Fitting a minibinder to a GP-PDE domain-containing protein

A surface that mixes greasy and charged groups poses a chemical problem. Burying nonpolar side chains releases ordered water, but burying a polar group costs energy unless it finds a new partner. This site on a GP-PDE domain-containing protein from the Terrabacteria group has both: helices bearing tryptophan, proline and leucine lie beside loops bearing aspartate, arginine and lysine. All structures and binding effects described here are computed, and none has been tested by experiment.

Target sequence: MPQVIGHRGAAGTHPENTMVSFRRAFELGVDGIEFDVHRTADGHLVVIHDPAVDRTTDGSGLVMAMTLEQIRALDAGSWKDPRFAGERVPTLQELVRATPPGVRLYLELKAGSVHYPGIEQELVDLLKAEGVLDRTQVSSFDHRALVKLKEICPELPLGMLTSSNLVDPVGMAKAIGCEAIHPAWPWVTPEYVEAAHAAGLKVNCWTVNDPLAIALMQNAGVDGIMTDYPERLRNG

Starting binder, 81 residues: MEILDITITYLNEHLYLADVEAYDDDSGKTYNLQYAALISEDGKLYVTAVEPNPGYAPEKFVDETRKAVFEIMKEYLEENK

At the outset, binder Leu11, Leu15, Leu17, Ala36 and Val50 cover the target's Trp185, Pro186 and Trp187. Binder Leu38, Ser40, Tyr46 and Thr48 lie around target Asp210 and Leu212, while binder Asn53 and Tyr56 reach the polar loops. Each round alters the best design so far and is judged against it.

Round 1 changes Leu15 to Asn and Tyr56 to Lys, which leaves the predicted hold on the target far looser. Leu15, on the second strand, rests against target Trp185 and Pro186, and Tyr56, in a loop, against target His49 and Asp50. The variant has no reliable placement and is dropped. An amide probably covers nonpolar rings poorly, though either replacement could be responsible.

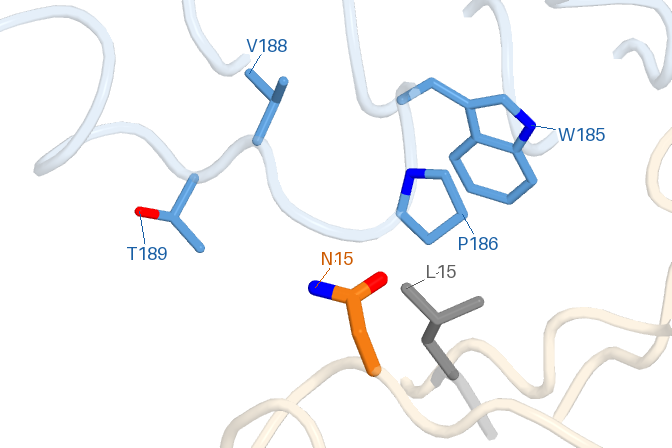
Leu15 to Asn near target Trp185 and Pro186, with the old side chain gray, the new one orange and target residues blue. These views use one predicted model apiece and draw its polar contacts as dashes; some don't hold up in repeat predictions, and the text doesn't count them.

For Ala49 to Ser with Glu51 to Asn, in round 2, the model expects binding to rise. Both sit on the fourth strand. Ser49 brushes target Trp185 and Thr207, where alanine had no steady contact, and Asn51 grazes target Arg8 and Trp206, where glutamate grazed His49 and Trp206. Such faint contacts do not explain the gain. Both replacements are kept.

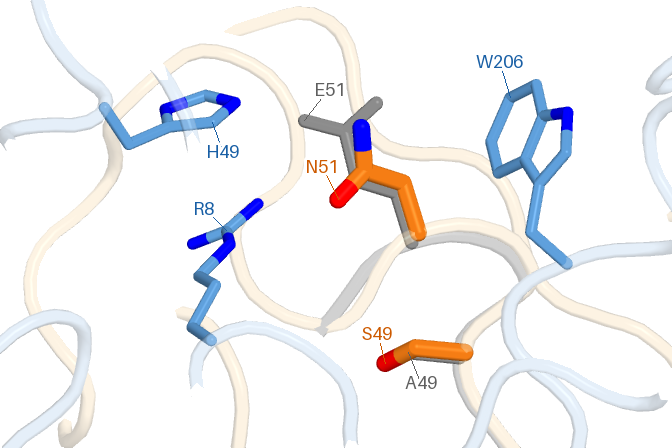
Glu51 to Asn and Ala49 to Ser, with target Arg8, His49 and Trp206.

Round 3 tries Tyr46 to Leu and Val47 to Ser, and the best design so far remains much the better predicted binder. On the fourth strand, Tyr46 leans on target Leu212, while Val47 has no steady partner. The variant cannot be placed with confidence. Lost ring packing or a weakened strand might be the cause.

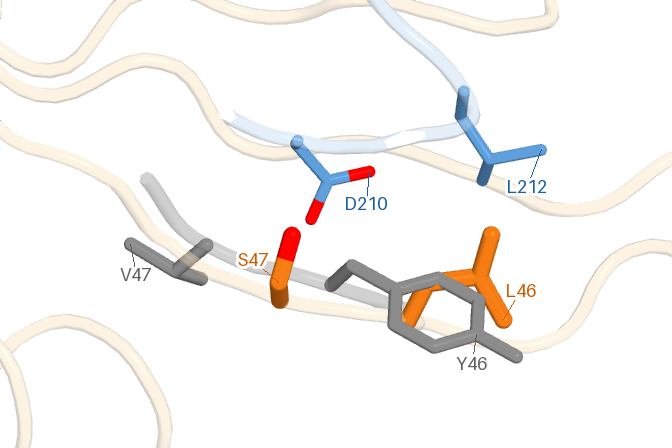
Tyr46 to Leu and Val47 to Ser, overlaid on the earlier pose, with target Asp210 and Leu212.

In round 4, changing Leu38 to Ile and Pro58 to Ser helps predicted binding, and both are carried forward. On the third strand, Ile38 retains leucine's contacts with target Trp185, Asp210 and Leu212 and adds Ala213. Isoleucine branches close to the backbone, which suits strands and may improve the fit. In the loop, Ser58 just reaches target Arg55, whereas proline had no steady contact. Binder Asn53 also gains a hydrogen bond to target Asp50, although binder Glu59 nears the like-charged target Glu16.

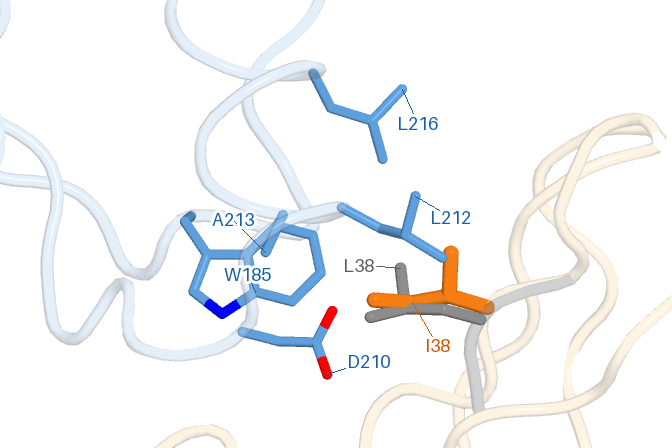
Leu38 to Ile among target Trp185, Asp210, Leu212, Ala213 and Leu216.

Round 5 brings Leu17 to Ile and Asn51 to Tyr, with a large predicted loss in complex formation. Leu17, on the second strand, lies against target Pro186 and Trp187, and Asn51 by now against target Trp206. No dependable pose emerges, so both residues stay as they were. The altered branching or the bulky ring may fit badly.

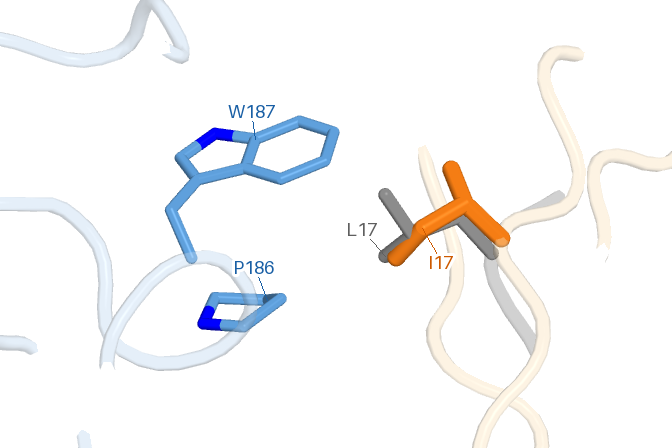
Leu17 to Ile beside target Pro186 and Trp187.

Asn53 to Gly with Tyr56 to Phe, in round 6, greatly loosens the modelled grip and is rejected. Asn53 hydrogen bonds to target Arg8, His49 and Asp50, and Tyr56 lies on target His49, Asp50 and Pro51. The variant has no convincing pose. Removing an amide and a hydroxyl plausibly leaves this polar region short of partners, and glycine may also slacken the binder's loop.

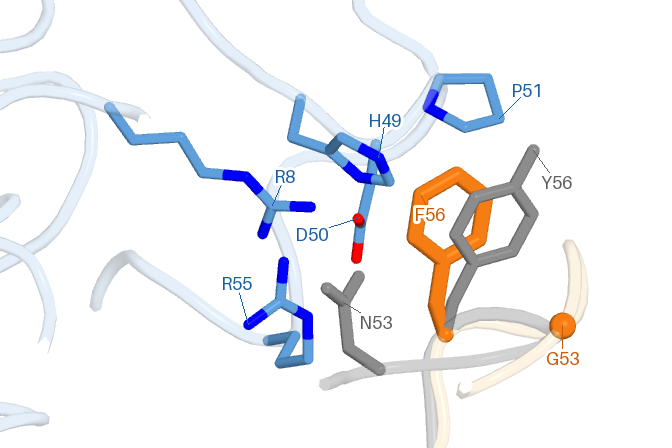
Asn53 to Gly and Tyr56 to Phe, overlaid on the earlier pose, with target Arg8, His49, Asp50, Pro51 and Arg55.

Round 7 combines Ala18 to Val, Glu41 to Leu and Leu45 to Glu, and binding is expected to rise. None of the old residues has a steady target contact, nor does Val18. Leu41, however, reaches from its loop to target Leu216 and Asn219, and Glu45 skims target Leu212. The binder shifts, bringing its His14 onto target Leu216 and its Ser40 and Val47 onto target Leu212, while its Tyr46, Thr48 and Val50 lose their packing. Wider coverage of this nonpolar helix face is a likely benefit. All three replacements are kept.

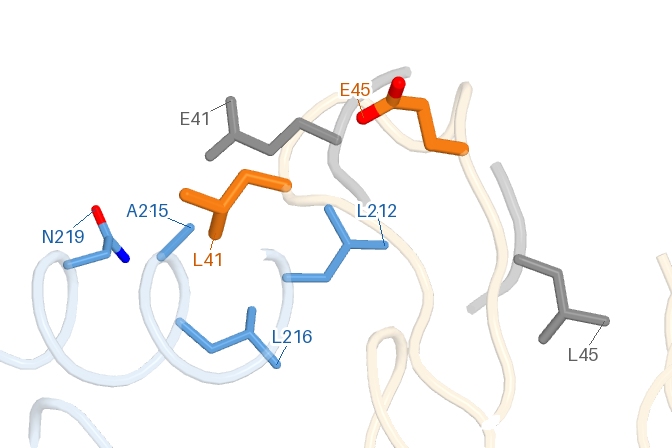
Glu41 to Leu and Leu45 to Glu, with the old binder overlaid on the new pose, near target Leu212, Ala215, Leu216 and Asn219.

Round 8 changes Glu45 to Ser and Tyr56 to Met, and the best design so far is predicted to bind far better than this variant, which finds no settled position. Glu45 only skims target Leu212, but Tyr56 now rests on target Arg55. An aromatic ring can lie flat against arginine's charged group, an arrangement methionine may fail to reproduce.

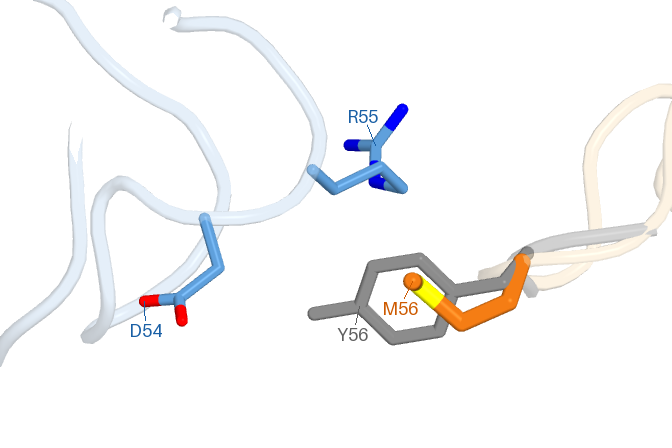
Tyr56 to Met, overlaid on the earlier pose, near target Asp54 and Arg55.

The round 9 replacements, His14 to Ile, Ser49 to Ala and Tyr56 to Gly, badly hurt predicted binding and are discarded. Ile14 preserves the contact with target Leu216, but Ala49 gives up serine's packing on target Asp210, and Gly56 scarcely reaches target Asp50 and Arg55. The binder shifts and regains some earlier contacts, while its Leu41 leaves target Leu216 and Asn219. The smaller side chains may no longer brace the pose.

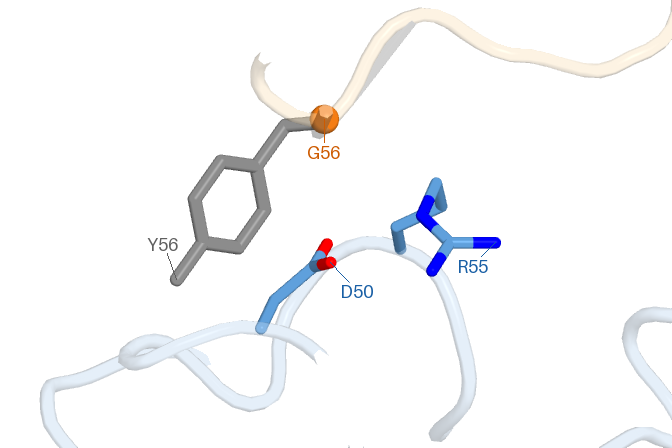
Tyr56 to Gly, with the old binder overlaid on the new pose, near target Asp50 and Arg55.

In round 10, Ile38 to Ala with Asn51 to Phe brings a large predicted loss, and neither is kept. Ile38 spans target Trp185, Asp210, Leu212, Ala213 and Leu216, whereas alanine reaches only Trp185, probably leaving a hollow. Phe51 settles on target Pro186 and Trp187, where asparagine only brushed Trp185 and Pro186, but binder Leu11 and Leu17 lose Pro186. A new hydrogen bond from binder Ser49 to target Asp210 does not rescue the variant.

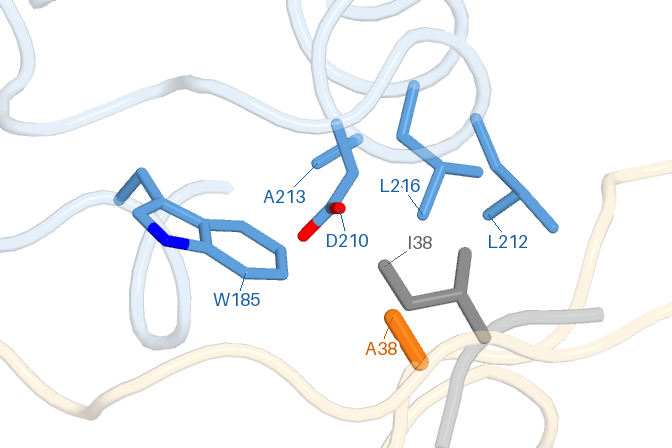
Ile38 to Ala among target Trp185, Asp210, Leu212, Ala213 and Leu216.

Round 11 introduces Leu15 to Phe, Ile38 to Val and Tyr46 to Asn, leaving the modelled hold far weaker. The variant has no trustworthy pose and is set aside. Tyr46 now hardly meets target Leu212, so suspicion falls more on Leu15 and Ile38, which both press on target Trp185. One grows and the other shrinks, and either could spoil the fit.

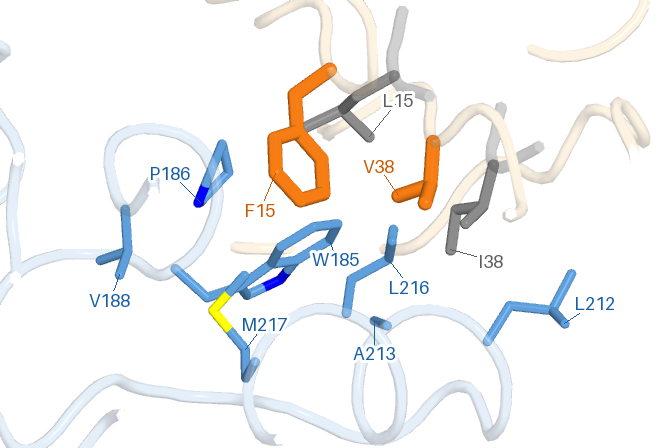
Ile38 to Val and Leu15 to Phe, with target Trp185, Pro186, Leu212, Ala213 and Leu216.

For Val47 to Ser alone, in round 12, the model expects binding to rise, and serine is adopted. It keeps valine's contact with target Leu212 and adds a hydrogen bond to target Asp210. A small hydroxyl seems well suited to this border between a hydrocarbon and a carboxylate. The same replacement fared badly in round 3, but with Tyr46 to Leu and before the binder shifted, so a replacement must be judged in context.

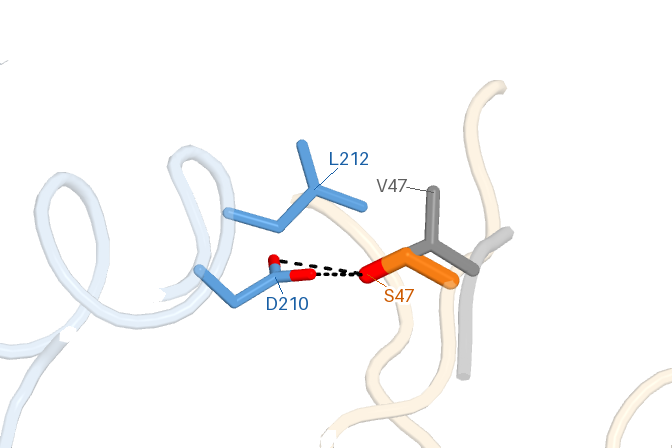
Val47 to Ser beside target Asp210 and Leu212.

Round 13 tries Ala36 to Met and Pro52 to Tyr, and neither design is clearly the better predicted binder. Met36, on the third strand, extends alanine's contact with target Trp185 to Pro186, while Tyr52 loses proline's contact with target Trp206. Binder Leu15 gains target Leu216, but binder Leu17 leaves target Pro186 and Trp187, and binder Glu59 loses a salt bridge to target Lys80. Gains and losses may cancel, and the best design so far stands.

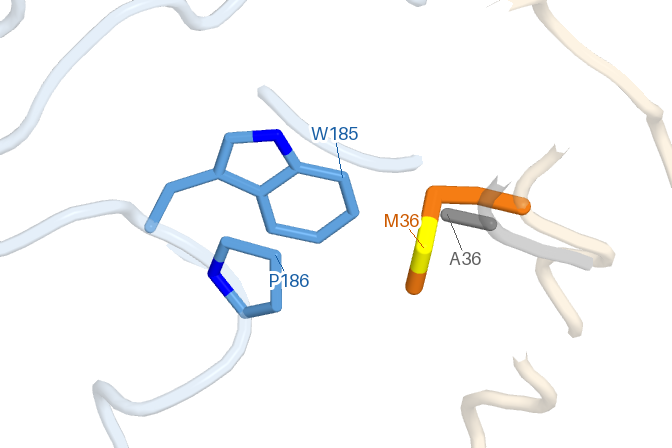
Ala36 to Met beside target Trp185 and Pro186.

Leu15 to Phe alone, in round 14, severely hurts predicted binding and is rejected. Phenylalanine still meets target Trp185 but loses Pro186. Binder Leu17 also leaves that proline, and binder Ser49 leaves target Asp210. The rigid ring appears to unseat these other contacts, so being nonpolar is not enough here.

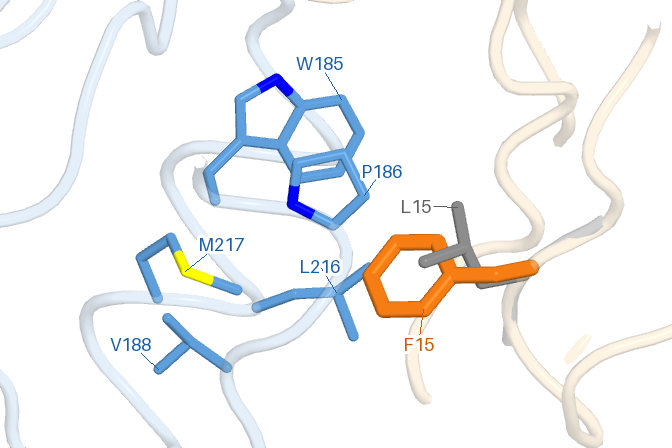
Leu15 to Phe near target Trp185, Pro186, Val188, Leu216 and Met217.

Round 15 changes Ile38 to Leu and Ser40 to Glu, at a large predicted cost, and is not carried forward. Ile38 bridges target Trp185 and the helix bearing Leu212, and Ser40 rests on that leucine. The variant's placement is uncertain. Since earlier designs accommodated Leu38, a charge forced against the nonpolar leucine is a plausible cause, though not an isolated one.

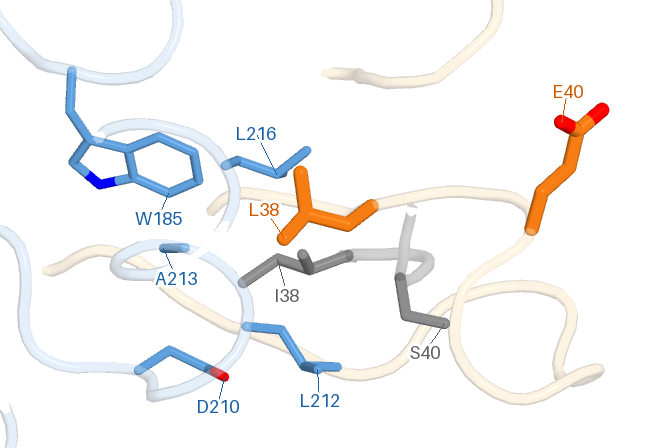
Ile38 to Leu and Ser40 to Glu, with target Trp185, Asp210, Leu212, Ala213 and Leu216.

In round 16, Thr30 to Ile with Pro52 to Ile tightens the predicted hold, and both are kept. Position 30 has no steady target contact before or after, and Ile52 gives up proline's contact with target Trp206. Binder Asn51 gains a hydrogen bond to target Trp185, while binder Leu17 leaves target Trp187. The benefit seems indirect, perhaps because the fourth strand adjusts once proline is gone.

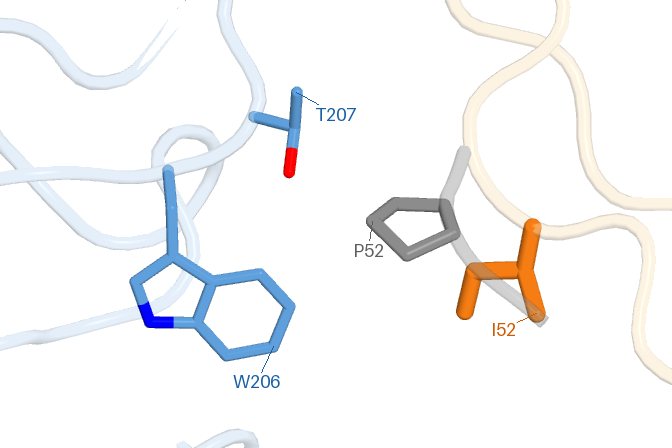
Pro52 to Ile near target Trp206 and Thr207.

For Ser47 to Phe with Tyr56 to Arg, in round 17, the model expects binding to fall sharply, and both are dropped. Phe47 touches target Asp210 and Leu212 but cannot supply serine's hydrogen bond. Arg56 loses tyrosine's contact with target Arg55, possibly through charge repulsion. Binder Leu17 regains target Trp187, evidently too little to compensate.

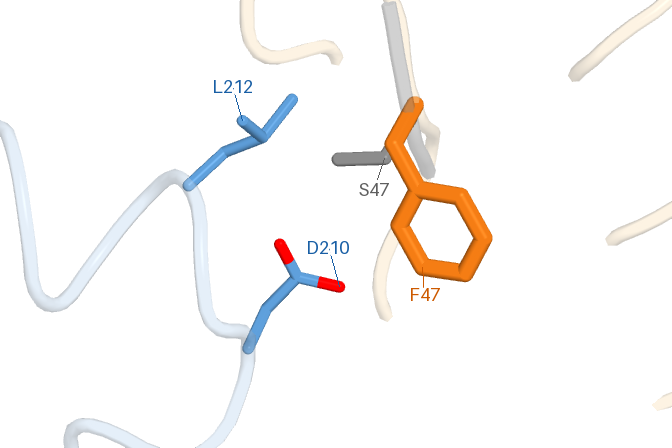
Ser47 to Phe beside target Asp210 and Leu212.

The best design overall comes from round 16. It has a confidently modelled interface and is predicted to bind far better than the starting design.

Final binder: MEILDITITYLNEHLYLVDVEAYDDDSGKIYNLQYAAIISLDGKEYSTSVNINPGYASEKFVDETRKAVFEIMKEYLEENK

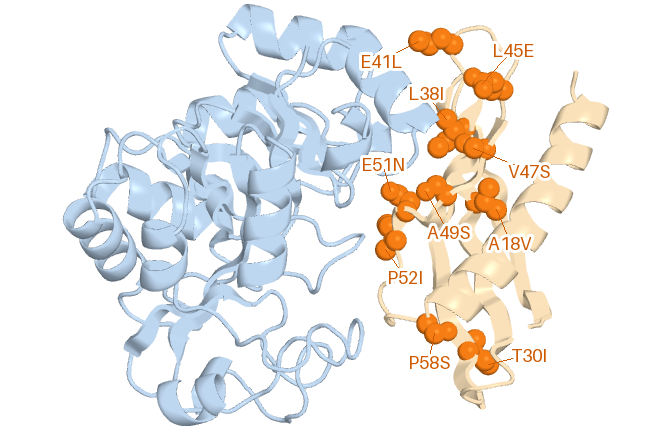
The final complex, with the target pale blue, the binder pale orange and side chains that differ from the start as orange spheres.

For this target, the predictions favor a closely fitted nonpolar core. Binder Leu11, Leu15, Leu17 and Ala36 cover the target's Trp185, Pro186 and Trp187, Ile38 bridges to the helix bearing target Leu212, and Leu41 and His14 meet target Leu216. Around this core, they favor small polar side chains: binder Ser47 and Ser49 at target Asp210, Ser40 at Leu212 and Asn51 at Trp185. Farther out, binder Tyr56 lies on target Arg55, and binder Glu59 pairs with target Lys80.

The clearest replacement to avoid is Leu15 to Phe. The predictions also disfavor shrinking Ile38, placing a charge at position 40, putting a ring at 47 or 51 and replacing Tyr56, although each of these was tried only alongside other replacements.